# Side chains at the edge of a sheet: a minibinder for an AsnC family regulator

Our target is this sequence from a Lentibacter transcriptional regulator of the AsnC family: MDRKVLRQLQRDCDISLDMLSLEIGLSRNACWRRIKHMQDAGLIRKRVALLDAPKLGLGLTVYIQVRAEKHAAGWSAAFARATRSIPEITGVFRMSGDLDYLIRAHVADMAGYDRLYQKMIAEVSMADVSASFVMESIKDTTELPI

We start from this minibinder of 66 residues: SREIISAIYDLALEVKERYNSPLALHIRHKPDGKMLATIRTISGRYKVRIYVNERTGAIRIEEEEN

In silico complex, binder last:
Amino acid sequence: MDRKVLRQLQRDCDISLDMLSLEIGLSRNACWRRIKHMQDAGLIRKRVALLDAPKLGLGLTVYIQVRAEKHAAGWSAAFARATRSIPEITGVFRMSGDLDYLIRAHVADMAGYDRLYQKMIAEVSMADVSASFVMESIKDTTELPI
Amino acid sequence: SREIISAIYDLALEVKERYNSPLALHIRHKPDGKMLATIRTISGRYKVRIYVNERTGAIRIEEEEN
Repeated sequence: MDRKVLRQLQRDCDISLDMLSLEIGLSRNACWRRIKHMQDAGLIRKRVALLDAPKLGLGLTVYIQVRAEKHAAGWSAAFARATRSIPEITGVFRMSGDLDYLIRAHVADMAGYDRLYQKMIAEVSMADVSASFVMESIKDTTELPI
Repeated sequence: SREIISAIYDLALEVKERYNSPLALHIRHKPDGKMLATIRTISGRYKVRIYVNERTGAIRIEEEEN
């Protein structure tokens, strides 16, 4: 039951309790209690709108690979602060393997990418930085396979 | 340098149209102000590497067509 509710909400969070009740086979009040319980438990993190980045002028997605070298004390903290302060950056991940960090960013164009890069190197030393640009989005979903 | 990066993207669009192929576009920033841009057709028919020295303004281009 709870997985069925979560699956529906991932597809349409604006679904009415009446429609959800019909889809799940629970009363409206039971649906409401299950949703509230899952929110309080942290299974539902937030309810937000998903935006179309290209239509909003942010149609260039870039993945930036930063390879770790020997870094001065405090480098990781400075890197985290710099990347948190840049709104174009939508994800920062410490990776296993040969890469230390992967950055996802959304910019308008190549000039926007260059400005992003210049912001980063002004705040933190980065010796080897590679950027790969998304030329085609084949699959891009927020839906978890529950 | 911004002009060069914009020109690289414009070249990528031209390559996509000429070869009617999906592309890979990659930029690597090296420590000494050197930049390598790579445009490659997924078909494998065309590849270009653009070496930029941002300190001197020097540009070198290597093209491969199959």

The site has two parts. A target strand, Asp128 to Phe133, pairs with the binder's first strand, flanked by the target's loop residues Ala127 and Met135. Beside it, a helical surface presents target Met110, Ala111, Tyr113, Asp114 and Tyr117, and the binder's first helix leans against part of this patch.

All structures and binding effects here come from a computer model's assessment of the interface, not from measurement. We compare each variant with the current lead, which at first is the starting design. Mutations are always in the binder.

## 1. His29Glu

With His29Glu, predicted affinity is essentially unchanged. His29, on the binder's first strand, hydrogen-bonds to target Tyr113 and rests against Tyr113, Tyr117 and Val129. Glutamate gives up some of that packing but keeps the hydrogen bond, the Tyr117 contact and the backbone pairing with Val129. The ring itself seems dispensable. We keep histidine.

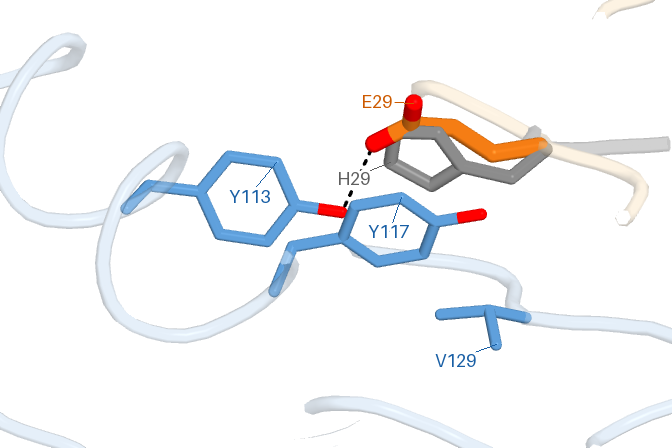
His29Glu, with the old side chain gray, the new one orange, and target Tyr113, Tyr117 and Val129 blue. The close-ups each come from a single predicted structure, whose polar contacts are dashed; the description keeps to bonds found in a majority of the models.

## 2. His29Leu

At the same position, His29Leu is expected to reduce affinity sharply. The model can no longer place the binder reliably, so we have no new contacts to inspect. Leucine's side chain cannot hydrogen-bond, whereas those of histidine and glutamate can, which suggests that this spot needs a polar group.

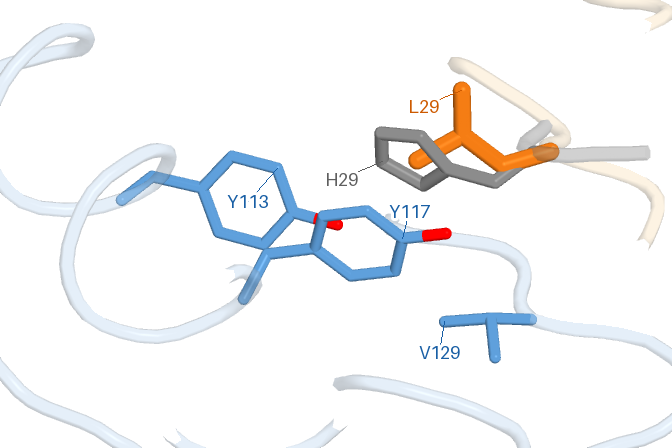
His29Leu beside target Tyr113, Tyr117 and Val129.

## 3. Ser1Glu

Ser1Glu leaves the modelled interaction about where it was. Neither residue, at the binder's amino terminus, holds a steady contact with the target. Next door, binder Arg2 no longer sits close to the like-charged target Arg115, but that brings no evident benefit, and serine stays.

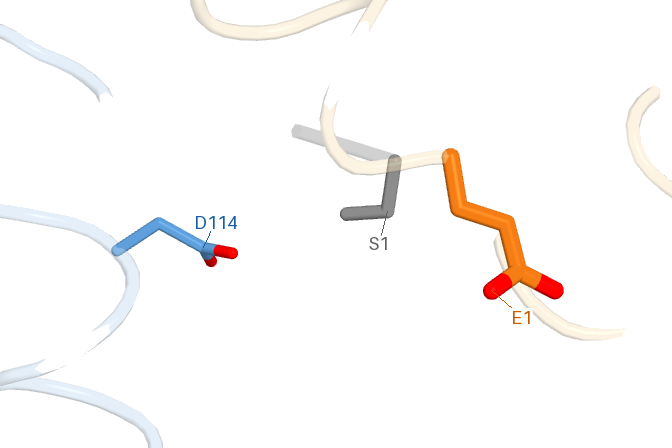
Ser1Glu, shown with target Asp114.

## 4. Leu25His/Ile27Tyr

The pair Leu25His/Ile27Tyr is predicted to diminish binding. In the current lead, both strand residues lie against target Phe133, and Leu25 also reaches target Met135. The variant has no dependable pose. Polar rings may suit this greasy patch poorly, though we cannot tell which mutation is responsible.

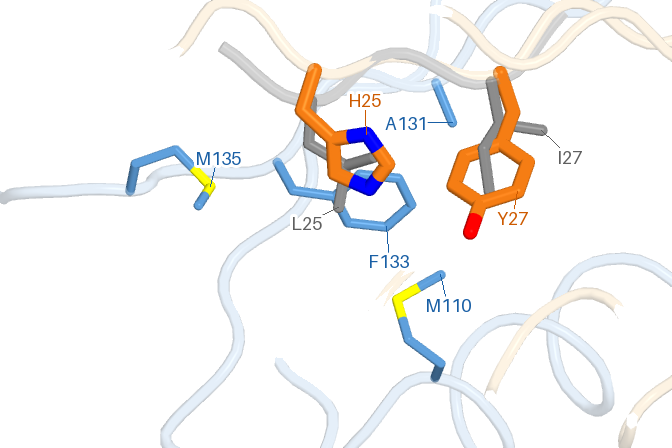
Leu25His/Ile27Tyr with target Met110, Ala131, Phe133 and Met135.

## 5. Tyr9Leu

On the binder's first helix, Tyr9Leu makes little difference to predicted affinity. Tyrosine sits against target Met110, while leucine only grazes Met110 and Met135. Apparently the aromatic contact contributes little in this setting. The current lead stands.

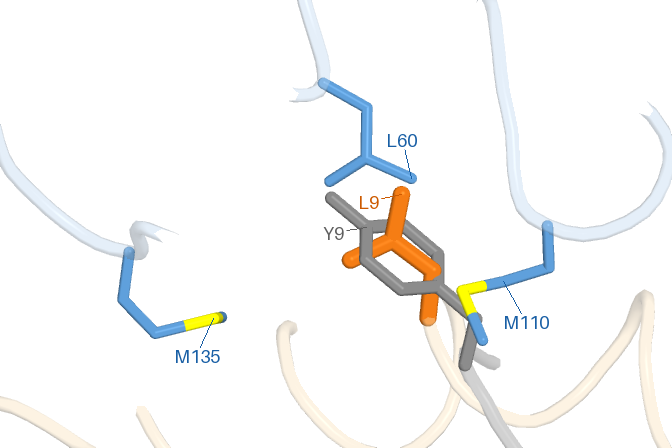
Tyr9Leu near target Leu60, Met110 and Met135.

## 6. Leu25Pro

With Leu25Pro, the modelled interaction gets weaker. Besides covering target Phe133 and Met135, Leu25 joins its backbone to that of Phe133 by hydrogen bonding. Proline lacks an amide hydrogen and fits strands badly, so it plausibly disrupts the pairing, although the variant's placement is too uncertain to show this.

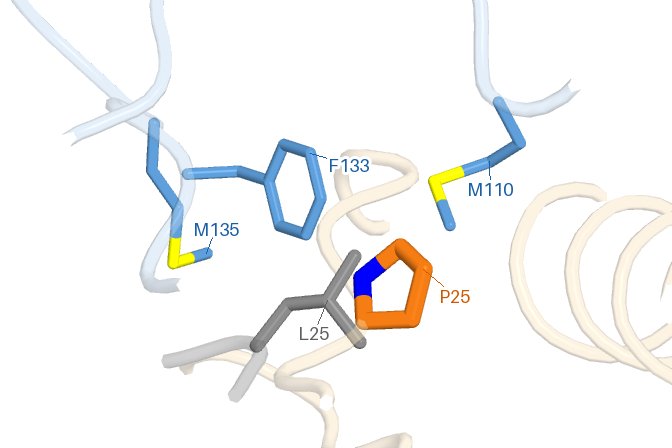
Leu25Pro with target Met110, Phe133 and Met135.

## 7. Ile27Val

Predicted binding holds steady with Ile27Val. Valine retains both the backbone hydrogen bond to target Ala131 and the contact with target Phe133. Like isoleucine, it is hydrophobic and branched at the beta carbon, a shape that suits strands, so one carbon fewer seems affordable. We stay with isoleucine.

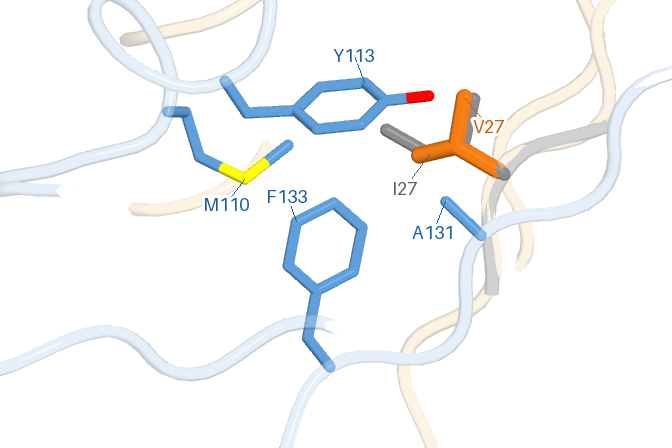
Ile27Val among target Met110, Tyr113, Ala131 and Phe133.

## 8. His29Phe/Pro31Val

For His29Phe/Pro31Val, predicted affinity is lower, and no reliable bound arrangement emerges. Phenylalanine offers a ring but cannot make histidine's hydrogen bond to target Tyr113. Valine replaces a loop proline that rests on target Ala127. The result fits a need for polarity at binder position 29, but the loop mutation could also contribute.

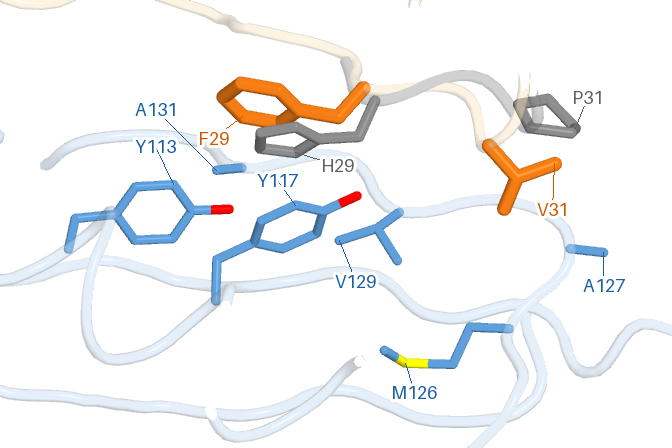
His29Phe/Pro31Val with target Tyr113, Tyr117, Ala127 and Val129.

## 9. Ile5Asn

Ile5Asn is expected to leave affinity much the same. From the first helix, isoleucine touches target Met110 and Asp114. Asparagine still meets Met110 and now hydrogen-bonds to Asp114, so a polar bond may be compensating for lost hydrophobic surface. The mutation is not carried forward.

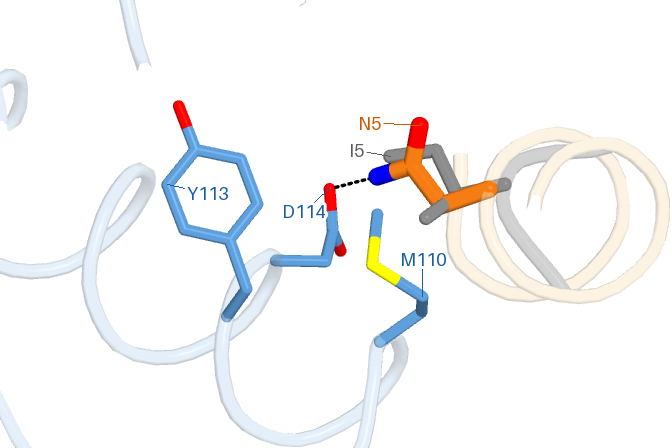
Ile5Asn facing target Met110, Tyr113 and Asp114.

## 10. Arg2Gly/Ile27His/Arg28Ala

Together, Arg2Gly/Ile27His/Arg28Ala are predicted to diminish binding. In the current lead, Arg2 forms a salt bridge with target Asp114, and Arg28 with target Asp128. This variant removes those arginines and puts a polar ring where Ile27 meets target Phe133. Any of these could matter, and with no trustworthy pose we cannot say more.

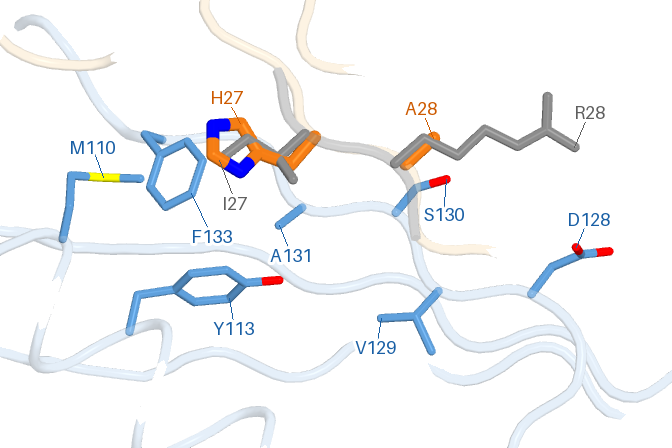
The Ile27His and Arg28Ala mutations, with target residues including Tyr113, Asp128, Ala131 and Phe133.

## 11. His29Arg

His29Arg is expected to enhance affinity greatly. Arginine keeps the backbone pairing with target Val129 and the packing against Tyr117, but exchanges histidine's contacts with target Tyr113 for a salt bridge to Asp114.

Why might that suit the site? Arginine's long stem can lie along an aromatic ring while its positive tip reaches a carboxylate. Glutamate is polar too, yet gives no predicted gain, so charge and reach probably make the difference. This variant becomes the current lead.

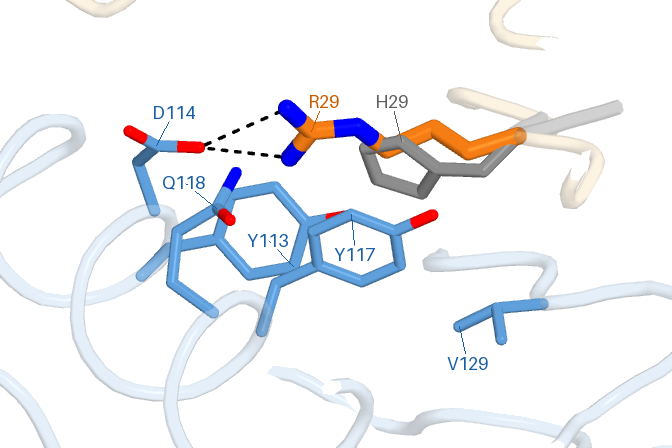
His29Arg with target Tyr113, Asp114, Tyr117, Gln118 and Val129.

## 12. Ile5Leu

The modelled interaction gets stronger with Ile5Leu. Leucine keeps the contacts with target Met110 and Asp114 and adds Tyr113, against which binder Arg29 now also settles. The two side chains are isomers, so shape is the likely explanation: branching farther from the backbone seems to fill the space by the tyrosine better. We carry Leu5 forward.

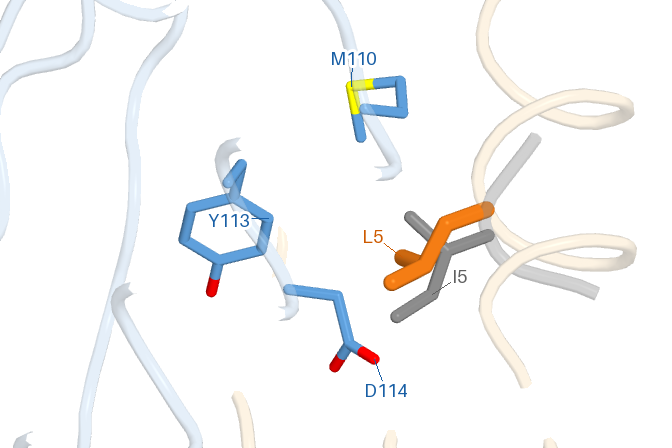
Ile5Leu facing target Met110, Tyr113 and Asp114.

## 13. Leu5Val/Leu25Trp/His26Leu

With Leu5Val/Leu25Trp/His26Leu, predicted affinity hardly moves. The shorter Val5 reaches only target Met110. Trp25 covers target Phe133 and Met135 but loses the backbone hydrogen bond, and Leu26 merely brushes target Ala131 and Ser132, where histidine rested on Ser132.

Elsewhere, binder Leu23 leaves target Met135, while binder Arg2 gains a backbone hydrogen bond to target Asp114 and binder Pro31 meets target Met126. Gains and losses may cancel. We keep none of these mutations.

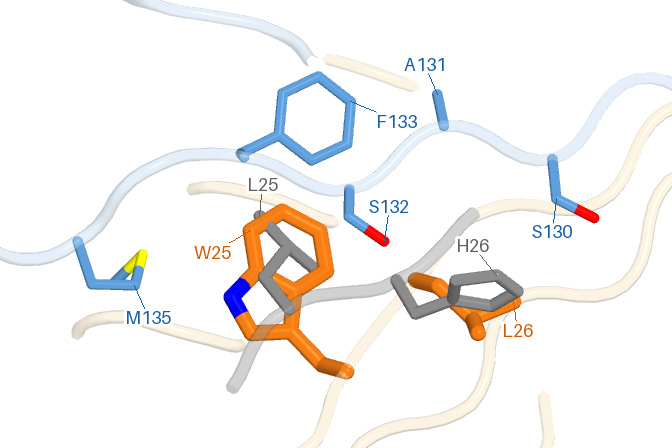
The Leu25Trp and His26Leu mutations along target Ser130 to Phe133, with Met135.

## 14. Ser6Thr/Pro31Lys

Ser6Thr/Pro31Lys is predicted to boost binding. On the helix, threonine only skims target Met110 and Ala111, just as serine does. In the loop, Lys31 keeps proline's contact with target Ala127, adds backbone pairing with it, and hydrogen-bonds to target Ser125. Binder Arg28 also gains packing against target Asp128.

Replacing proline plausibly lets the strand pairing run farther, though neither mutation is tested alone. Both enter the current lead.

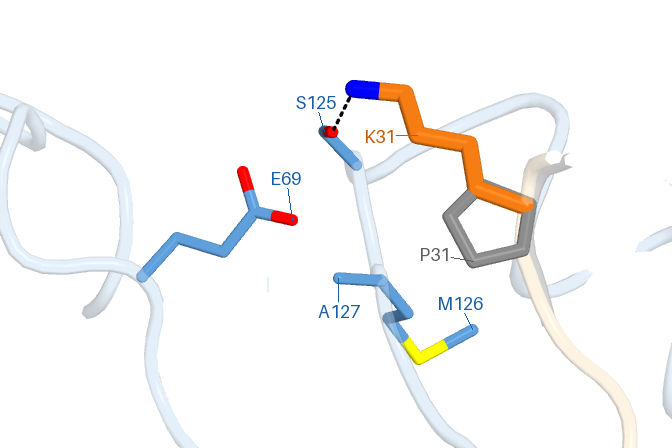
The Pro31Lys mutation near target Glu69, Ser125, Met126 and Ala127.

## 15. Arg2Val

Arg2Val has no appreciable effect on predicted binding. Valine still touches target Ala111 and Asp114, but loses both the salt bridge to Asp114 and the closeness to the positive target Arg115. Perhaps the lost attraction and the relieved repulsion balance out. The current lead is unchanged.

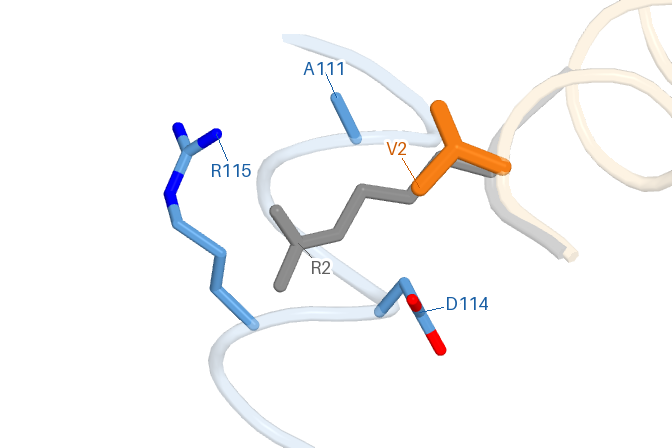
Arg2Val beside target Ala111, Asp114 and Arg115.

## 16. Asn66Gln

With Asn66Gln, the modelled interaction is about as strong as before. This is a conservative swap at the binder's carboxyl terminus, where neither amide makes lasting contact with the target. Asparagine stays.

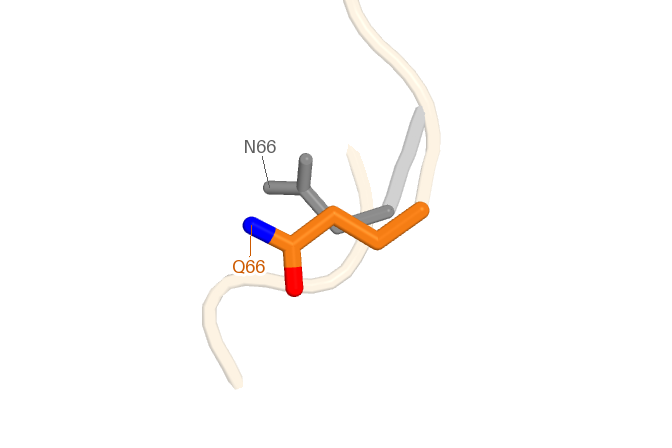
Asn66Gln, with no target residue close enough to be drawn.

## 17. Arg2Ala/Leu23Val/Lys31Asn

Predicted affinity is higher with Arg2Ala/Leu23Val/Lys31Asn. Ala2 touches only target Ala111, giving up the Asp114 salt bridge and the proximity to Arg115. Val23 maintains the strand's contact with target Met135, although binder Leu25 loses its own. Asn31 keeps the packing and backbone bond with target Ala127 but drops the bond to Ser125.

These are mostly losses, so the contacts do not explain the gain, and no single mutation can take the credit. All three join the current lead.

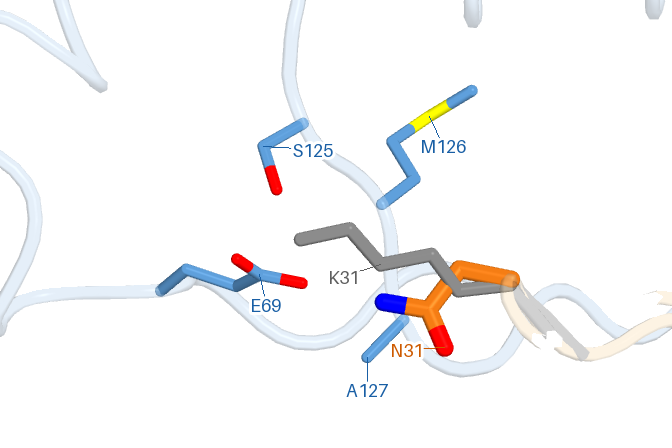
The Lys31Asn mutation near target Glu69, Ser125, Met126 and Ala127.

## 18. Leu5Ile/Asn31Tyr

Leu5Ile/Asn31Tyr is expected to reduce affinity. With isoleucine back, both binder position 5 and Arg29 lose touch with target Tyr113, while Tyr31 keeps asparagine's contacts with target Ala127. This mirrors the earlier Ile5Leu result and points toward position 5, although a cost from tyrosine cannot be excluded. We keep Leu5 and Asn31.

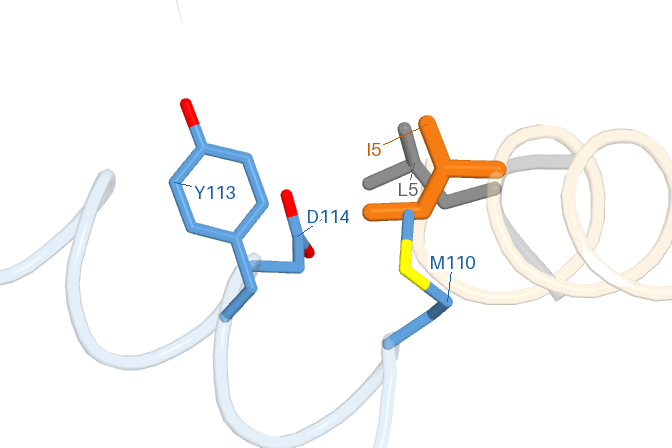
The Leu5Ile mutation facing target Met110, Tyr113 and Asp114.

## 19. Ile27Arg

With Ile27Arg, the modelled interaction gets much weaker. The backbone bond to target Ala131 survives, but the side chain leaves Phe133 to lie against target Tyr113 and hydrogen-bond to it. Binder Arg29 loses its Tyr113 contact and its salt bridge to Asp114, and binder Arg28 loses packing against target Asp128.

New contacts, from Arg29 to target Tyr117 and from Leu25 to target Met135, evidently do not compensate. The added arginine seems both to abandon a hydrophobic contact and to displace a well-placed neighbor. Isoleucine stays.

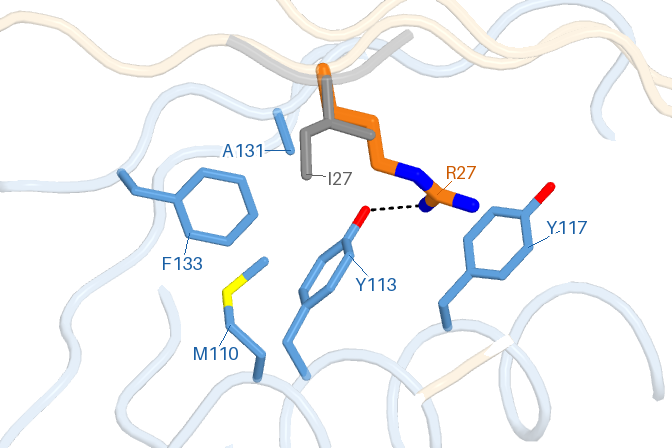
Ile27Arg among target Met110, Tyr113, Tyr117, Ala131 and Phe133.

## The final design and what the target wants

The best design overall is variant 17: SAEILTAIYDLALEVKERYNSPVALHIRRKNDGKMLATIRTISGRYKVRIYVNERTGAIRIEEEEN

Relative to the start, it carries Arg2Ala/Ile5Leu/Ser6Thr/Leu23Val/His29Arg/Pro31Asn. Its predicted affinity is far higher, and its interface is modelled with confidence.

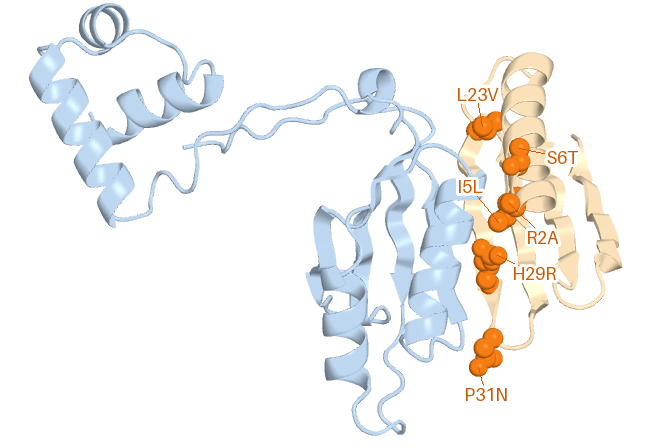
The whole final complex, with the target pale blue, the binder pale orange, and side chains that differ from the start as orange spheres.

So what should we offer this target? The predictions favor a binder whose backbone pairs with target Phe133, Ala131, Val129 and Ala127, through binder positions 25, 27, 29 and 31. The clearest side-chain preference is arginine at 29, lying against target Tyr117 and bridging to Asp114. Leucine at binder position 5 complements it by packing against target Tyr113.

Toward target Phe133 and Met135, the predictions favor hydrophobic residues at binder positions 23, 25 and 27, with isoleucine or valine at 27. At 31, they lean toward a residue whose backbone can pair with the target, such as asparagine or lysine, though that evidence comes from combined mutations. Position 2 can be small and uncharged, and the mutations at the termini make little difference.

The things to avoid, by these predictions, are a purely hydrophobic side chain at 29, proline at 25 in the paired strand, probably polar rings facing target Phe133, and arginine at 27, where it appears to compete with Arg29.